The chemical problem posed by this site, on a glutaredoxin domain-containing protein from Saccharomycetaceae, was one of mixed character: a helical stretch rich in carboxylates lay beside hydrophobic side chains and a lysine-bearing loop.

Target sequence: MVSQETINRVKEMINEKEIFIASKTYCPYCFSTIKTLFEELKVPKSKALVLQLNEMDDGADIQEALFEINGQKTVPNIYINGKHIGGNSQLQDLKESGELDDLLEPIME

Starting antibody Fv: VH: QVQLQESGPGLVKPSETLSLTCTVSGFSLSLLGQHWVRQAPGKGLEWLGVIEYDGDTDYNTPFTSRLTISVDTSKNQFSLKLSSVTAADTAVYYCARGFLLRFRHWGQGTLVTVSS VL: EIVLTQSPDFQSVTPKEKVTITCRASQSVSKRLHWYQQKPDQSPKLLIKHGSKLMSGIPSRFSGSGSGTDFTLTINSLEAEDAATYYCQQSKSSPATFGQGTKLEIK

Predicted structure:
């Protein structure tokens, strides 16, 4: 089991910036998420904390902490304004409905 | 409360450059796009172009050779220059601000007449 | 570019009647279709975003529906103040494009 200290630290990281993404550098769905947010929708990368878990010594612990926090084992694991979005398919669904624009607009104001 | 105000000459001679400024007030430095839209008398709305927060511009195809949109962040202003104008450029010009291509905030508009 | 065609171009309407305006896109815009109201000598005002989402402060008699290529703006009980020109506008792809407008007048 991941420590409570790690869980608390991950909760802090989730709220550090307007956007939090747990990612892996080889993950195609992570590429899609990053492209959608930062290229297509032009959200500045400075508004996001993007963790490449496969490049971090504690990446596996962070991923396990996220599973404990929100029930999602997979990457990308996405938060916007402290709210758990899910993975890439959930992000793309919000984009299609226009809800993603509504979540992001205050960040751009 | 974001407010947009267009300013500039209301009369421009043919072949000269139309130059307008949009002043933004309220809490002003946003990441939203800064757009120009025009409306010829009695006609519909025509999007001219945008400058994004990162300086990227995107101009509607008919205007790519004549249009410049720029920003002066120190003055909370963005501007439009449209060169080589003709009577067809007579219109009310609006500045607008919005996320992507959705225009939430509009100025009141300024009529520019192109005439000798 | 994506062409938006509105119908009708013009409609003279009695107060309290239901008004329907349609917008057809030349290709799918998904839900990235928005409605603006423009009263004489005023700037456009965003009424509805993303096909159906009513902007804050807009009366509930306004509603929108549709996705893809076919969209509808409805005014369920027209009031005199609703006399204006209505435009649909797509934000799916650059250039942003507007419909030609639908002018509503009060009988």
């Amino acid at each position: 089991m991941v420590s409570q200290e790690t869980i608390n630290r991950v909760k802090e990281m989730i709220n550090e910036k307007e956007i939090f993404i747990a990612s892996k550098t080889y993950c195609p769905y992570c590429f899609s998420t990053i492209k959608t947010l930062f290229e297509e929708l032009k959200v500045p990368k400075s508004k996001a904390l993007v963790l490449q878990l496969n490049e971090m010594d504690d990446g596996a612990d962070i991923q396990e902490a996220l599973f404990e926090i929100n029930g999602q084992k997979t990457v990308p694991n996405i938060y916007i304004n402290g709210k758990h979005i899910g993975g890439n398919s959930q992000l793309q669904d919000l984009k299609e409905s226009g809800e993603l624009d509504d979540l992001l607009e205050p960040i751009m104001e | 409360q974001v407010q947009l105000q267009e300013s500039g000459p209301g009369l421009v001679k043919p072949s000269e450059t139309l130059s307008l400024t949009c002043t933004v007030s309220g809490f002003s430095l946003s990441l939203l796009g800064q757009h120009w839209v025009r409306q010829a008398p009695g006609k519909g709305l025509e999007w001219l172009g945008v400058i994004e927060y990162d300086g990227d511009t995107d101009y509607n195809t008919p205007f790519t050779s004549r249009l410049t949109i720029s920003v002066d962040t120190s003055k909370n202003q963005f501007s439009l220059k449209l060169s080589s104008v003709t009577a067809a450029d007579t219109a009310v010009y609006y500045c607008a601000r919005g996320f992507l291509l959705r225009f939430r905030h509009w100025g009141q508009g300024t009529l520019v007449t192109v005439s000798s | 570019e994506i062409v938006l065609t509105q119908s009708p171009d013009f409609q003279s309407v009695t107060p309290k009647e239901k008004v329907t305006i349609t917008c057809r896109a030349s290709q799918s815009v998904s839900k990235r279709l928005h409605w603006y109201q423009q009263k004489p000598d005023q700037s456009p005002k965003l009424l509805i975003k993303h096909g159906s989402k009513l902007m804050s402060g807009i009366p509930s008699r306004f509603s929108g529906s549709g996705s893809g290529t076919d969209f509808t703006l409805t005014i369920n009980s027209l009031e005199a103040e609703d006399a204006a020109t209505y435009y649909c506008q797509q934000s799916k792809s650059s250039p942003a494009t507007f419909g030609q407008g639908t002018k509503l007048e009060i009988k």

All structures were computed, and changes in binding reflect how a predictive model judged each interface, not measurements. Numbering is sequential along each chain; H: and L: mark the antibody's heavy and light chains, and target residues have no prefix. Each variant was made from the template, the best design so far.

## Variant 1

H:E52Y and L:K31A replaced residues lying against K42 and S97, respectively, while L:K92R replaced one without steady contact. The variant ranked better and became the template. Both contacts persisted, L:A31 formed a backbone hydrogen bond with E96, and L:R92 paired with its carboxylate. Engaging this additional acid may have helped.

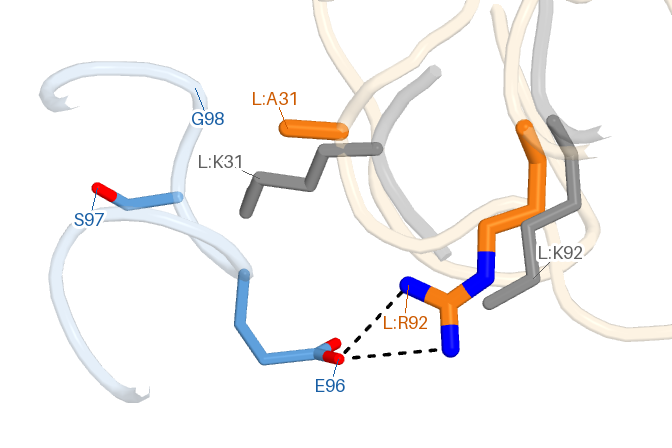
L:K31A and L:K92R near E96 and S97, with old side chains gray, new ones orange and target residues blue. Dashes in these pictures mark polar contacts in a single prediction; some don't hold up in repeat predictions, and the text doesn't count them.

## Variant 2

H:F103L and H:R104Q altered noncontacting positions, L:A31S a neighbor of E96 and S97, and L:R32S a partner of K95 and D101. The set was predicted to be tolerated without gain, so the template stayed. New hydrogen bonds to E96 and S97 perhaps offset the lost D101 salt bridge.

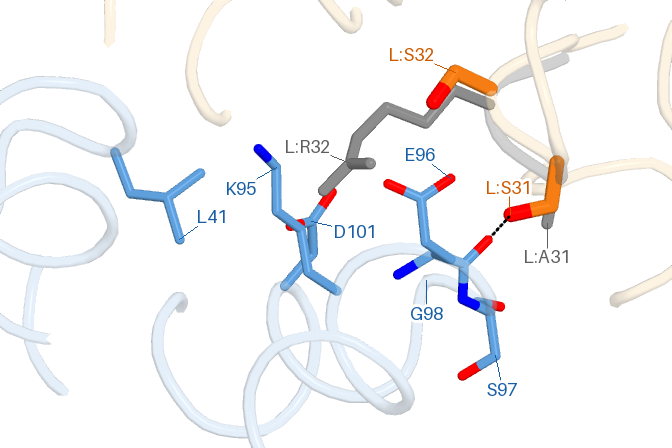
L:A31S and L:R32S near K95, E96, S97 and D101.

## Variant 3

H:L32F changed a contact with M108 and E109, H:R102Y a salt bridge to E105, and L:A31R a contact with E96 and S97. The calculation strongly disfavored the combination. No reliable complex emerged, leaving the cause unresolved.

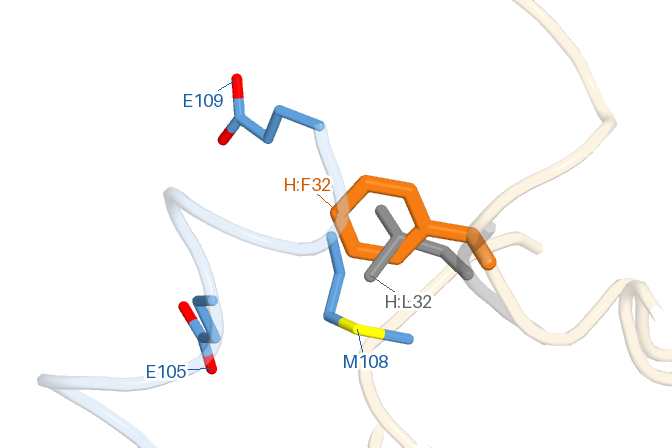
H:L32F with E105, M108 and E109.

## Variant 4

H:F99S replaced a ring nestled among L41, D101, L104, E105 and M108, alongside H:L100I (against L41 and K42) and H:R102K (paired with E105). This variant ranked far worse. Lysine kept the salt bridge and isoleucine still met L41, but serine reached only E105, suggesting that losing the ring's broad packing was costly.

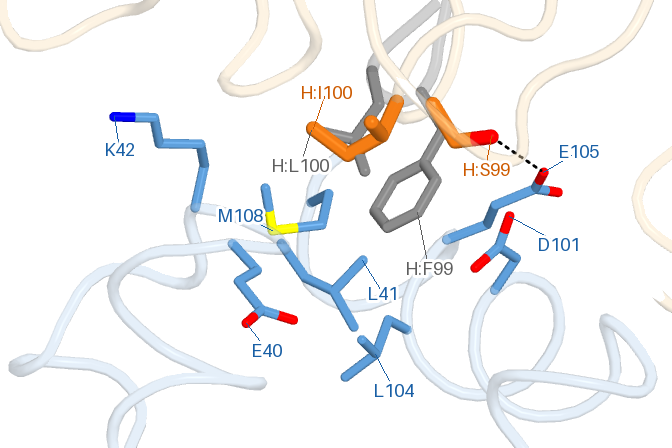
H:F99S and H:L100I near L41, L104, E105 and M108.

## Variant 5

H:F99Y added a hydroxyl to that ring, together with H:L32F (against M108 and E109) and H:D54E (paired with K42). Binding was predicted to be weaker. Tyrosine hydrogen-bonded to the L41 backbone, but H:E54 and H:Y53 lost K42, and H:L31 lost its hydrogen bond to M108. The larger side chains may have displaced these loops.

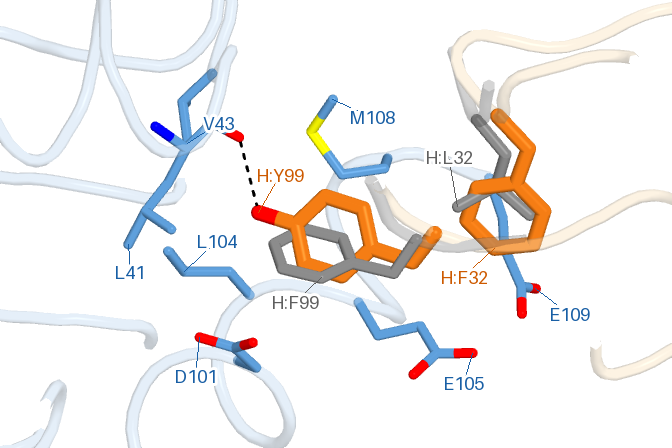
H:F99Y and H:L32F near L41, M108 and E109.

## Variant 6

H:L31Y (against P44 and M108) and H:F99I (on the hydrophobic patch) accompanied L:K49D and L:R92K, at the partners of D102 and E96. The variant underperformed in silico. H:Y31 and L:K92 preserved their contacts, whereas isoleucine retained only D101 and M108, and L:D49 faced D102. Reduced packing and charge repulsion probably both contributed.

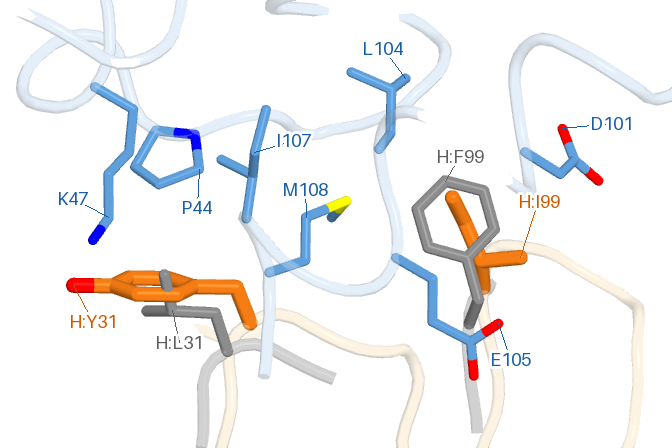
H:F99I and H:L31Y near P44, D101 and M108.

## Variant 7

H:L31D altered a contact with P44 and M108, H:L100Q one with L41 and K42, and L:R92Y the E96 salt bridge. Together they were predicted to be severely damaging. The antibody could not be placed with confidence, so contacts offered no explanation.

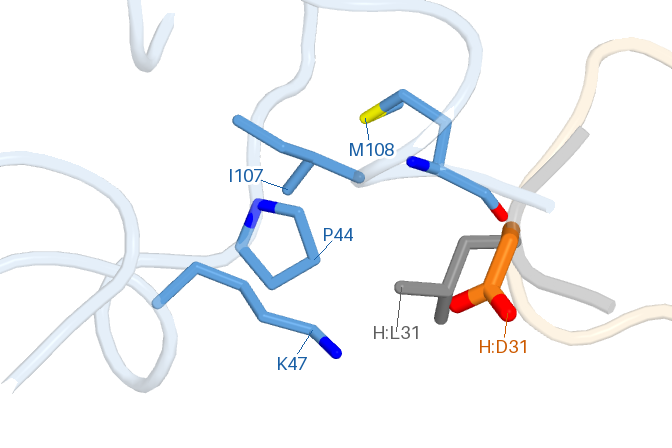
H:L31D with P44, K47 and M108.

## Variant 8

H:L32I (against M108 and E109) was combined with H:D56Y (paired with K42) and H:L100W (against L41 and K42). The result ranked far worse. Tryptophan merely grazed E40, isoleucine lost E109, H:Y56 met K42 without a charge, and H:Y53 left K42 and P44. Added bulk plausibly pushed the target loop away.

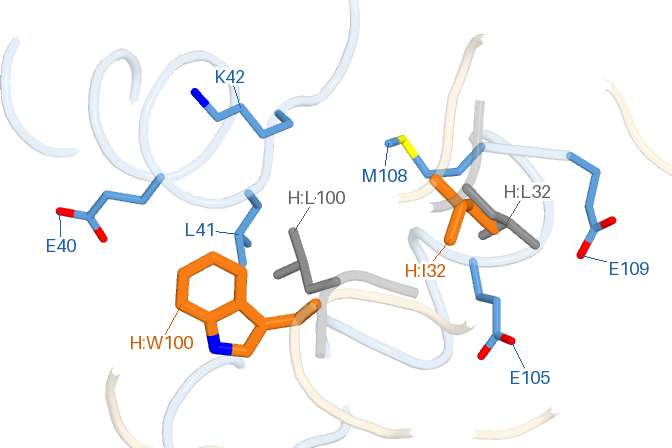
H:L32I and H:L100W near E40, L41, K42 and M108.

## Variant 9

H:D56Q replaced a salt-bridge partner of K42, and L:K49N and L:K53H replaced both partners of D102. The calculation disfavored this set. The two amides formed hydrogen bonds instead, while histidine scarcely reached D102. Charge pairing seemed preferable here, since new bridges from H:R102 and H:R104 did not compensate.

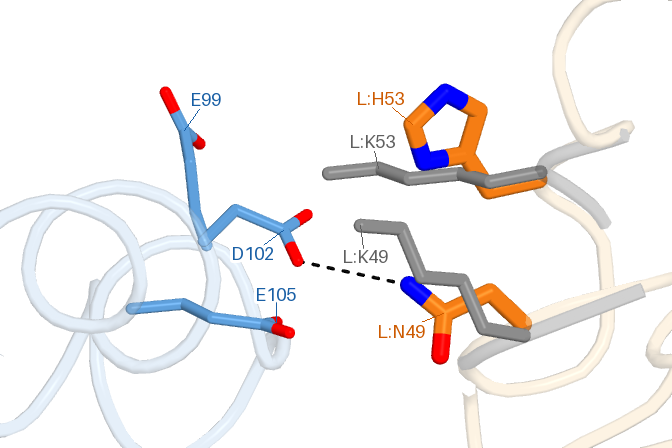
L:K49N and L:K53H near D102.

## Variant 10

H:L32M changed a contact with M108 and E109, H:Y52Q one with K42, and H:R102H the E105 salt bridge. The variant was predicted to bind more weakly. Methionine exchanged M108 for E105, glutamine lost K42, and histidine only brushed E105; any of these losses could have mattered.

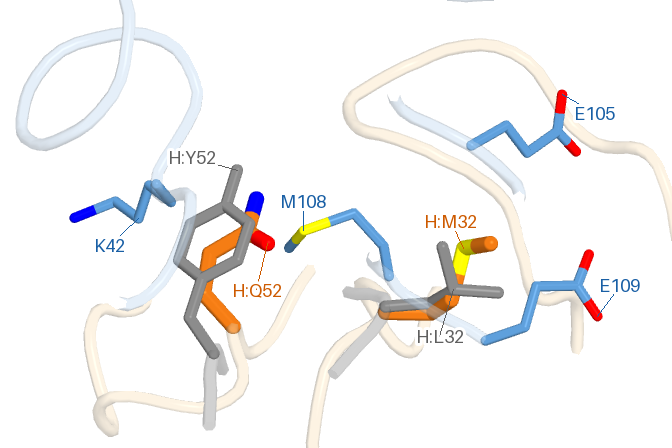
H:L32M and H:Y52Q near K42, E105 and M108.

## Variant 11

H:L31D, at the P44 and M108 contact, was joined by H:Q34K and H:R104K, where neither original residue steadily touched the target. This variant outperformed the template in silico and replaced it. Aspartate preserved the packing and the backbone hydrogen bond to M108, and H:K104 grazed E105, but two links to E96 and a hydrogen bond to K42 disappeared. The contacts did not explain the gain, although H:L31D was evidently acceptable in this setting.

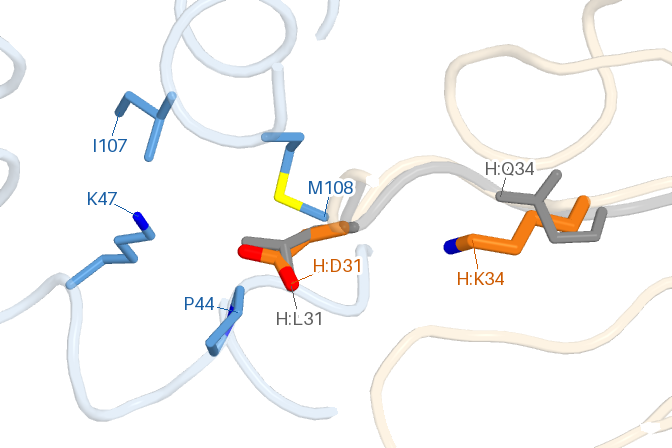
H:L31D and H:Q34K with P44, K47 and M108.

## Variant 12

H:S30K (against E109), H:L32Y (against M108 and E109) and L:S30Y (grazing E96) enlarged three side chains. The design ranked far worse. Both tyrosines made contacts, but H:K30 lost E109, and H:D31 lost P44 and its hydrogen bond to M108. The first heavy-chain loop had probably been unseated.

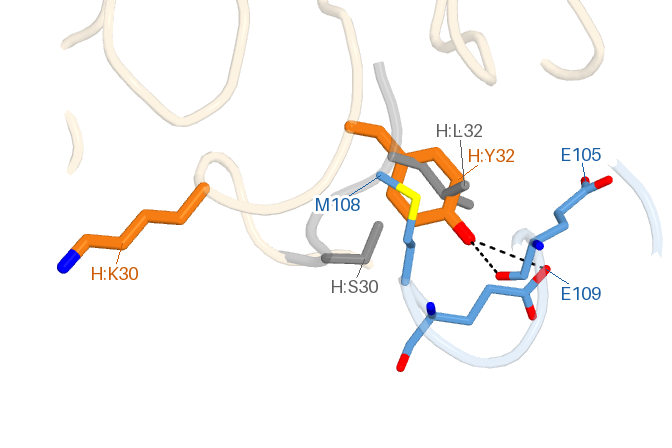
H:L32Y and H:S30K near E105, M108 and E109.

## Variant 13

H:F99L replaced the ring contacting D101, L104, E105 and M108, L:R32E the partner of K95 and D101, and L:K53L a partner of D102. The combination was predicted to be damaging. H:L99 missed L104, L:E32 made no steady contact, and L:L53 lay against G98 instead. Poorer packing and charge matching were plausible causes.

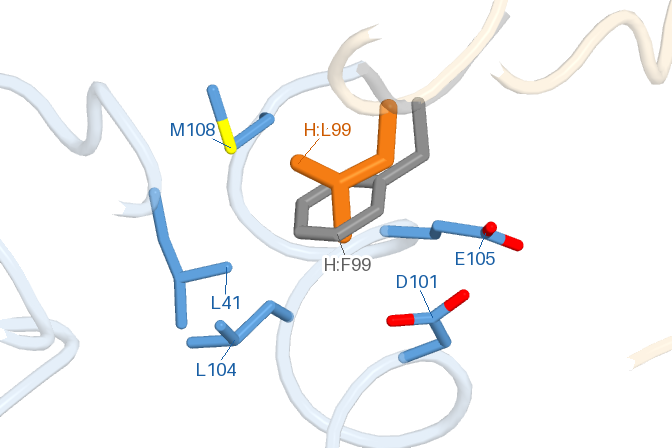
H:F99L near D101, L104, E105 and M108.

## Variant 14

H:L32M (against M108 and E109), H:F99V (on the hydrophobic patch) and L:R32Y (bonded to K95 and D101) came next. The variant underperformed in silico. Methionine kept its contacts and tyrosine held the K95 backbone, though not D101. Valine touched only E105 and was probably too short to cover the patch.

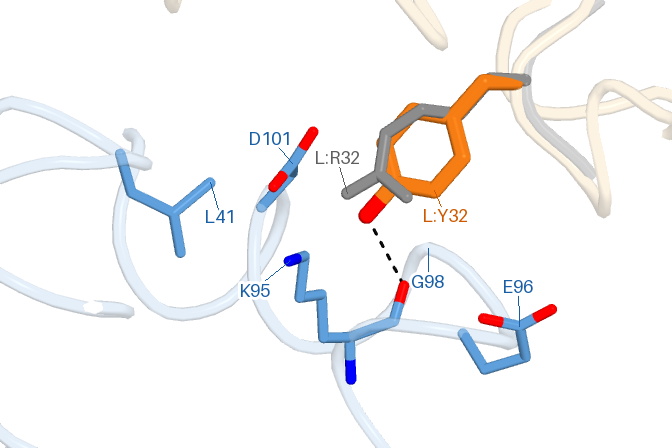
L:R32Y near K95, G98 and D101.

## Variant 15

H:F99H (on the patch) and H:L100Y (against L41 and K42) were combined with L:A31H (against S97) and L:K53N (paired with D102). Predicted binding was much weaker. H:H99 kept the ring's contacts, but H:Y100 and L:N53 hardly reached the target. Those losses, or burial of a more polar ring, may have outweighed several new hydrogen bonds.

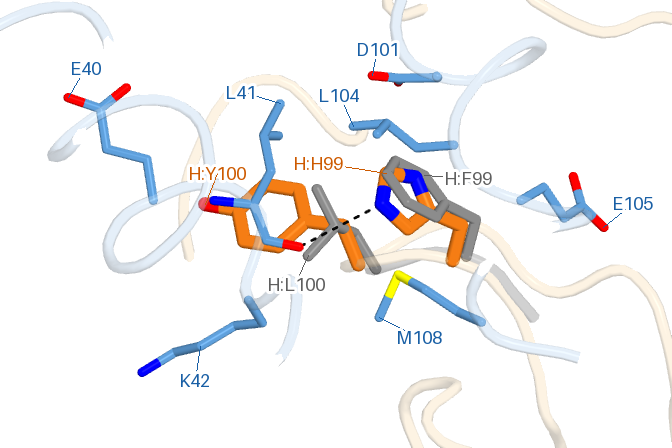
H:F99H and H:L100Y near E40, L41, L104 and M108.

## Variant 16

H:S30I (against E109) accompanied H:F99L (on the patch) and L:K49R (paired with D102). The calculation strongly disfavored them. Arginine maintained its bridge, but isoleucine lost E109 and leucine lost L104 and E105. H:D31 shed the same contacts as in variant 12, suggesting that a larger residue at H:30 disturbed this loop.

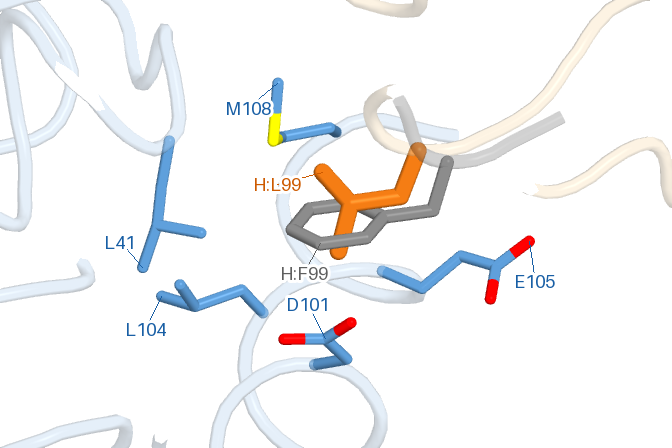
H:F99L near D101, L104, E105 and M108.

## Variant 17

The substitutions were H:S30E (against E109), H:Y53F (against K42, V43 and P44), H:D54S (grazing K42) and H:R102G (paired with E105). The variant ranked far worse. Adding an acid and removing a base near target glutamates may have hurt, but no dependable binding arrangement was available to confirm this.

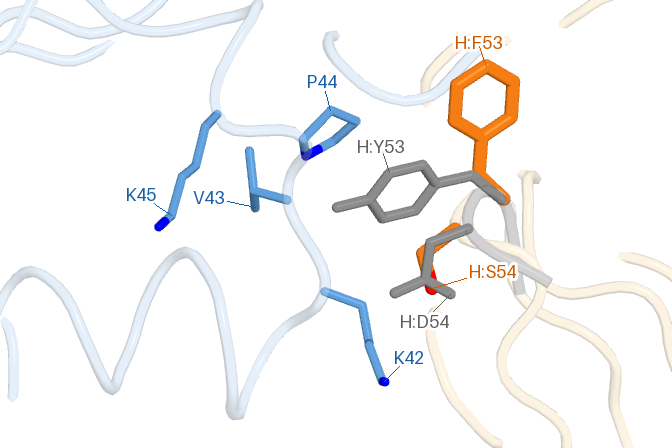
H:Y53F and H:D54S near K42, V43 and P44, with the variant superimposed on the template's pose.

## Variant 18

H:L29F and H:G33A altered noncontacting positions, while H:L100G removed a side chain touching L41 and K42, and L:R32A one bonded to K95 and D101. The set was predicted to be advantageous and was retained. None of the new residues steadily touched the target, but H:R102 gained a bridge to D101, H:D56 packed against K42, and L:S30 hydrogen-bonded to E96. The loops may have settled more favorably, although no single substitution could be credited.

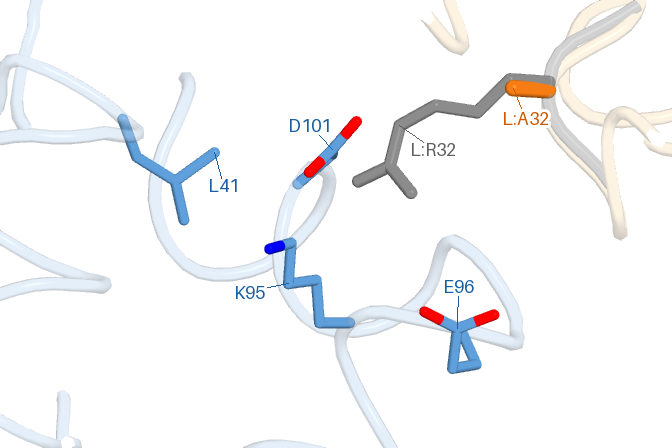
L:R32A near K95 and D101.

## What the predictions favored

Variant 18 was the best design overall and ranked far better than the start. It carried H:L29F, H:L31D, H:G33A, H:Q34K, H:E52Y, H:L100G, H:R104K, L:K31A, L:R32A and L:K92R.

Final sequence: VH: QVQLQESGPGLVKPSETLSLTCTVSGFSFSDLAKHWVRQAPGKGLEWLGVIYYDGDTDYNTPFTSRLTISVDTSKNQFSLKLSSVTAADTAVYYCARGFGLRFKHWGQGTLVTVSS VL: EIVLTQSPDFQSVTPKEKVTITCRASQSVSAALHWYQQKPDQSPKLLIKHGSKLMSGIPSRFSGSGSGTDFTLTINSLEAEDAATYYCQQSRSSPATFGQGTKLEIK

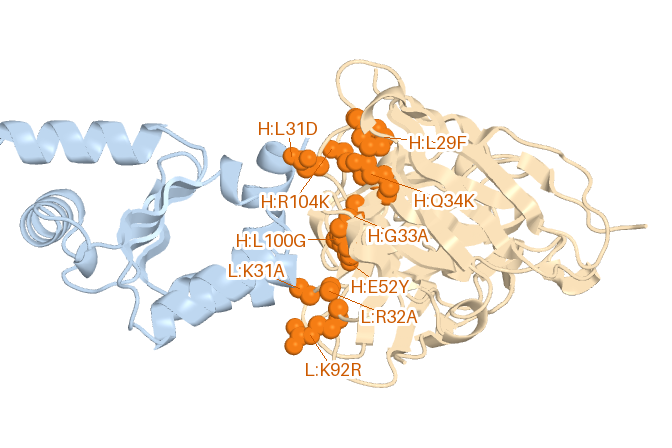
The final complex, with the target pale blue, the antibody pale orange and side chains differing from the start as orange spheres.

Because substitutions came in groups, preferences at individual positions remained inferences. The predictions favored phenylalanine at H:99, covering L41, L104 and M108; every variant with a smaller or more polar replacement ranked worse. Around it, they favored bases facing the target's acids: H:R102 at D101 and E105, H:K104 at E105 and E109, L:K49 and L:K53 at D102, and L:R92 at E96. K42 was best met by the carboxylates of H:D54 and H:D56 and the rings of H:Y52 and H:Y53. Near M108 and E109, the preferred arrangement was a small H:S30 and an aliphatic H:L32 flanking the backbone hydrogen bond from H:31.

The calculations argued against enlarging H:30, placing aromatic bulk at H:32 or H:100, and neutralizing or reversing the charges at H:102, L:49 and L:53. Not every contact needed preserving, however: the best design dispensed with both the leucine at H:100 and the arginine at L:32.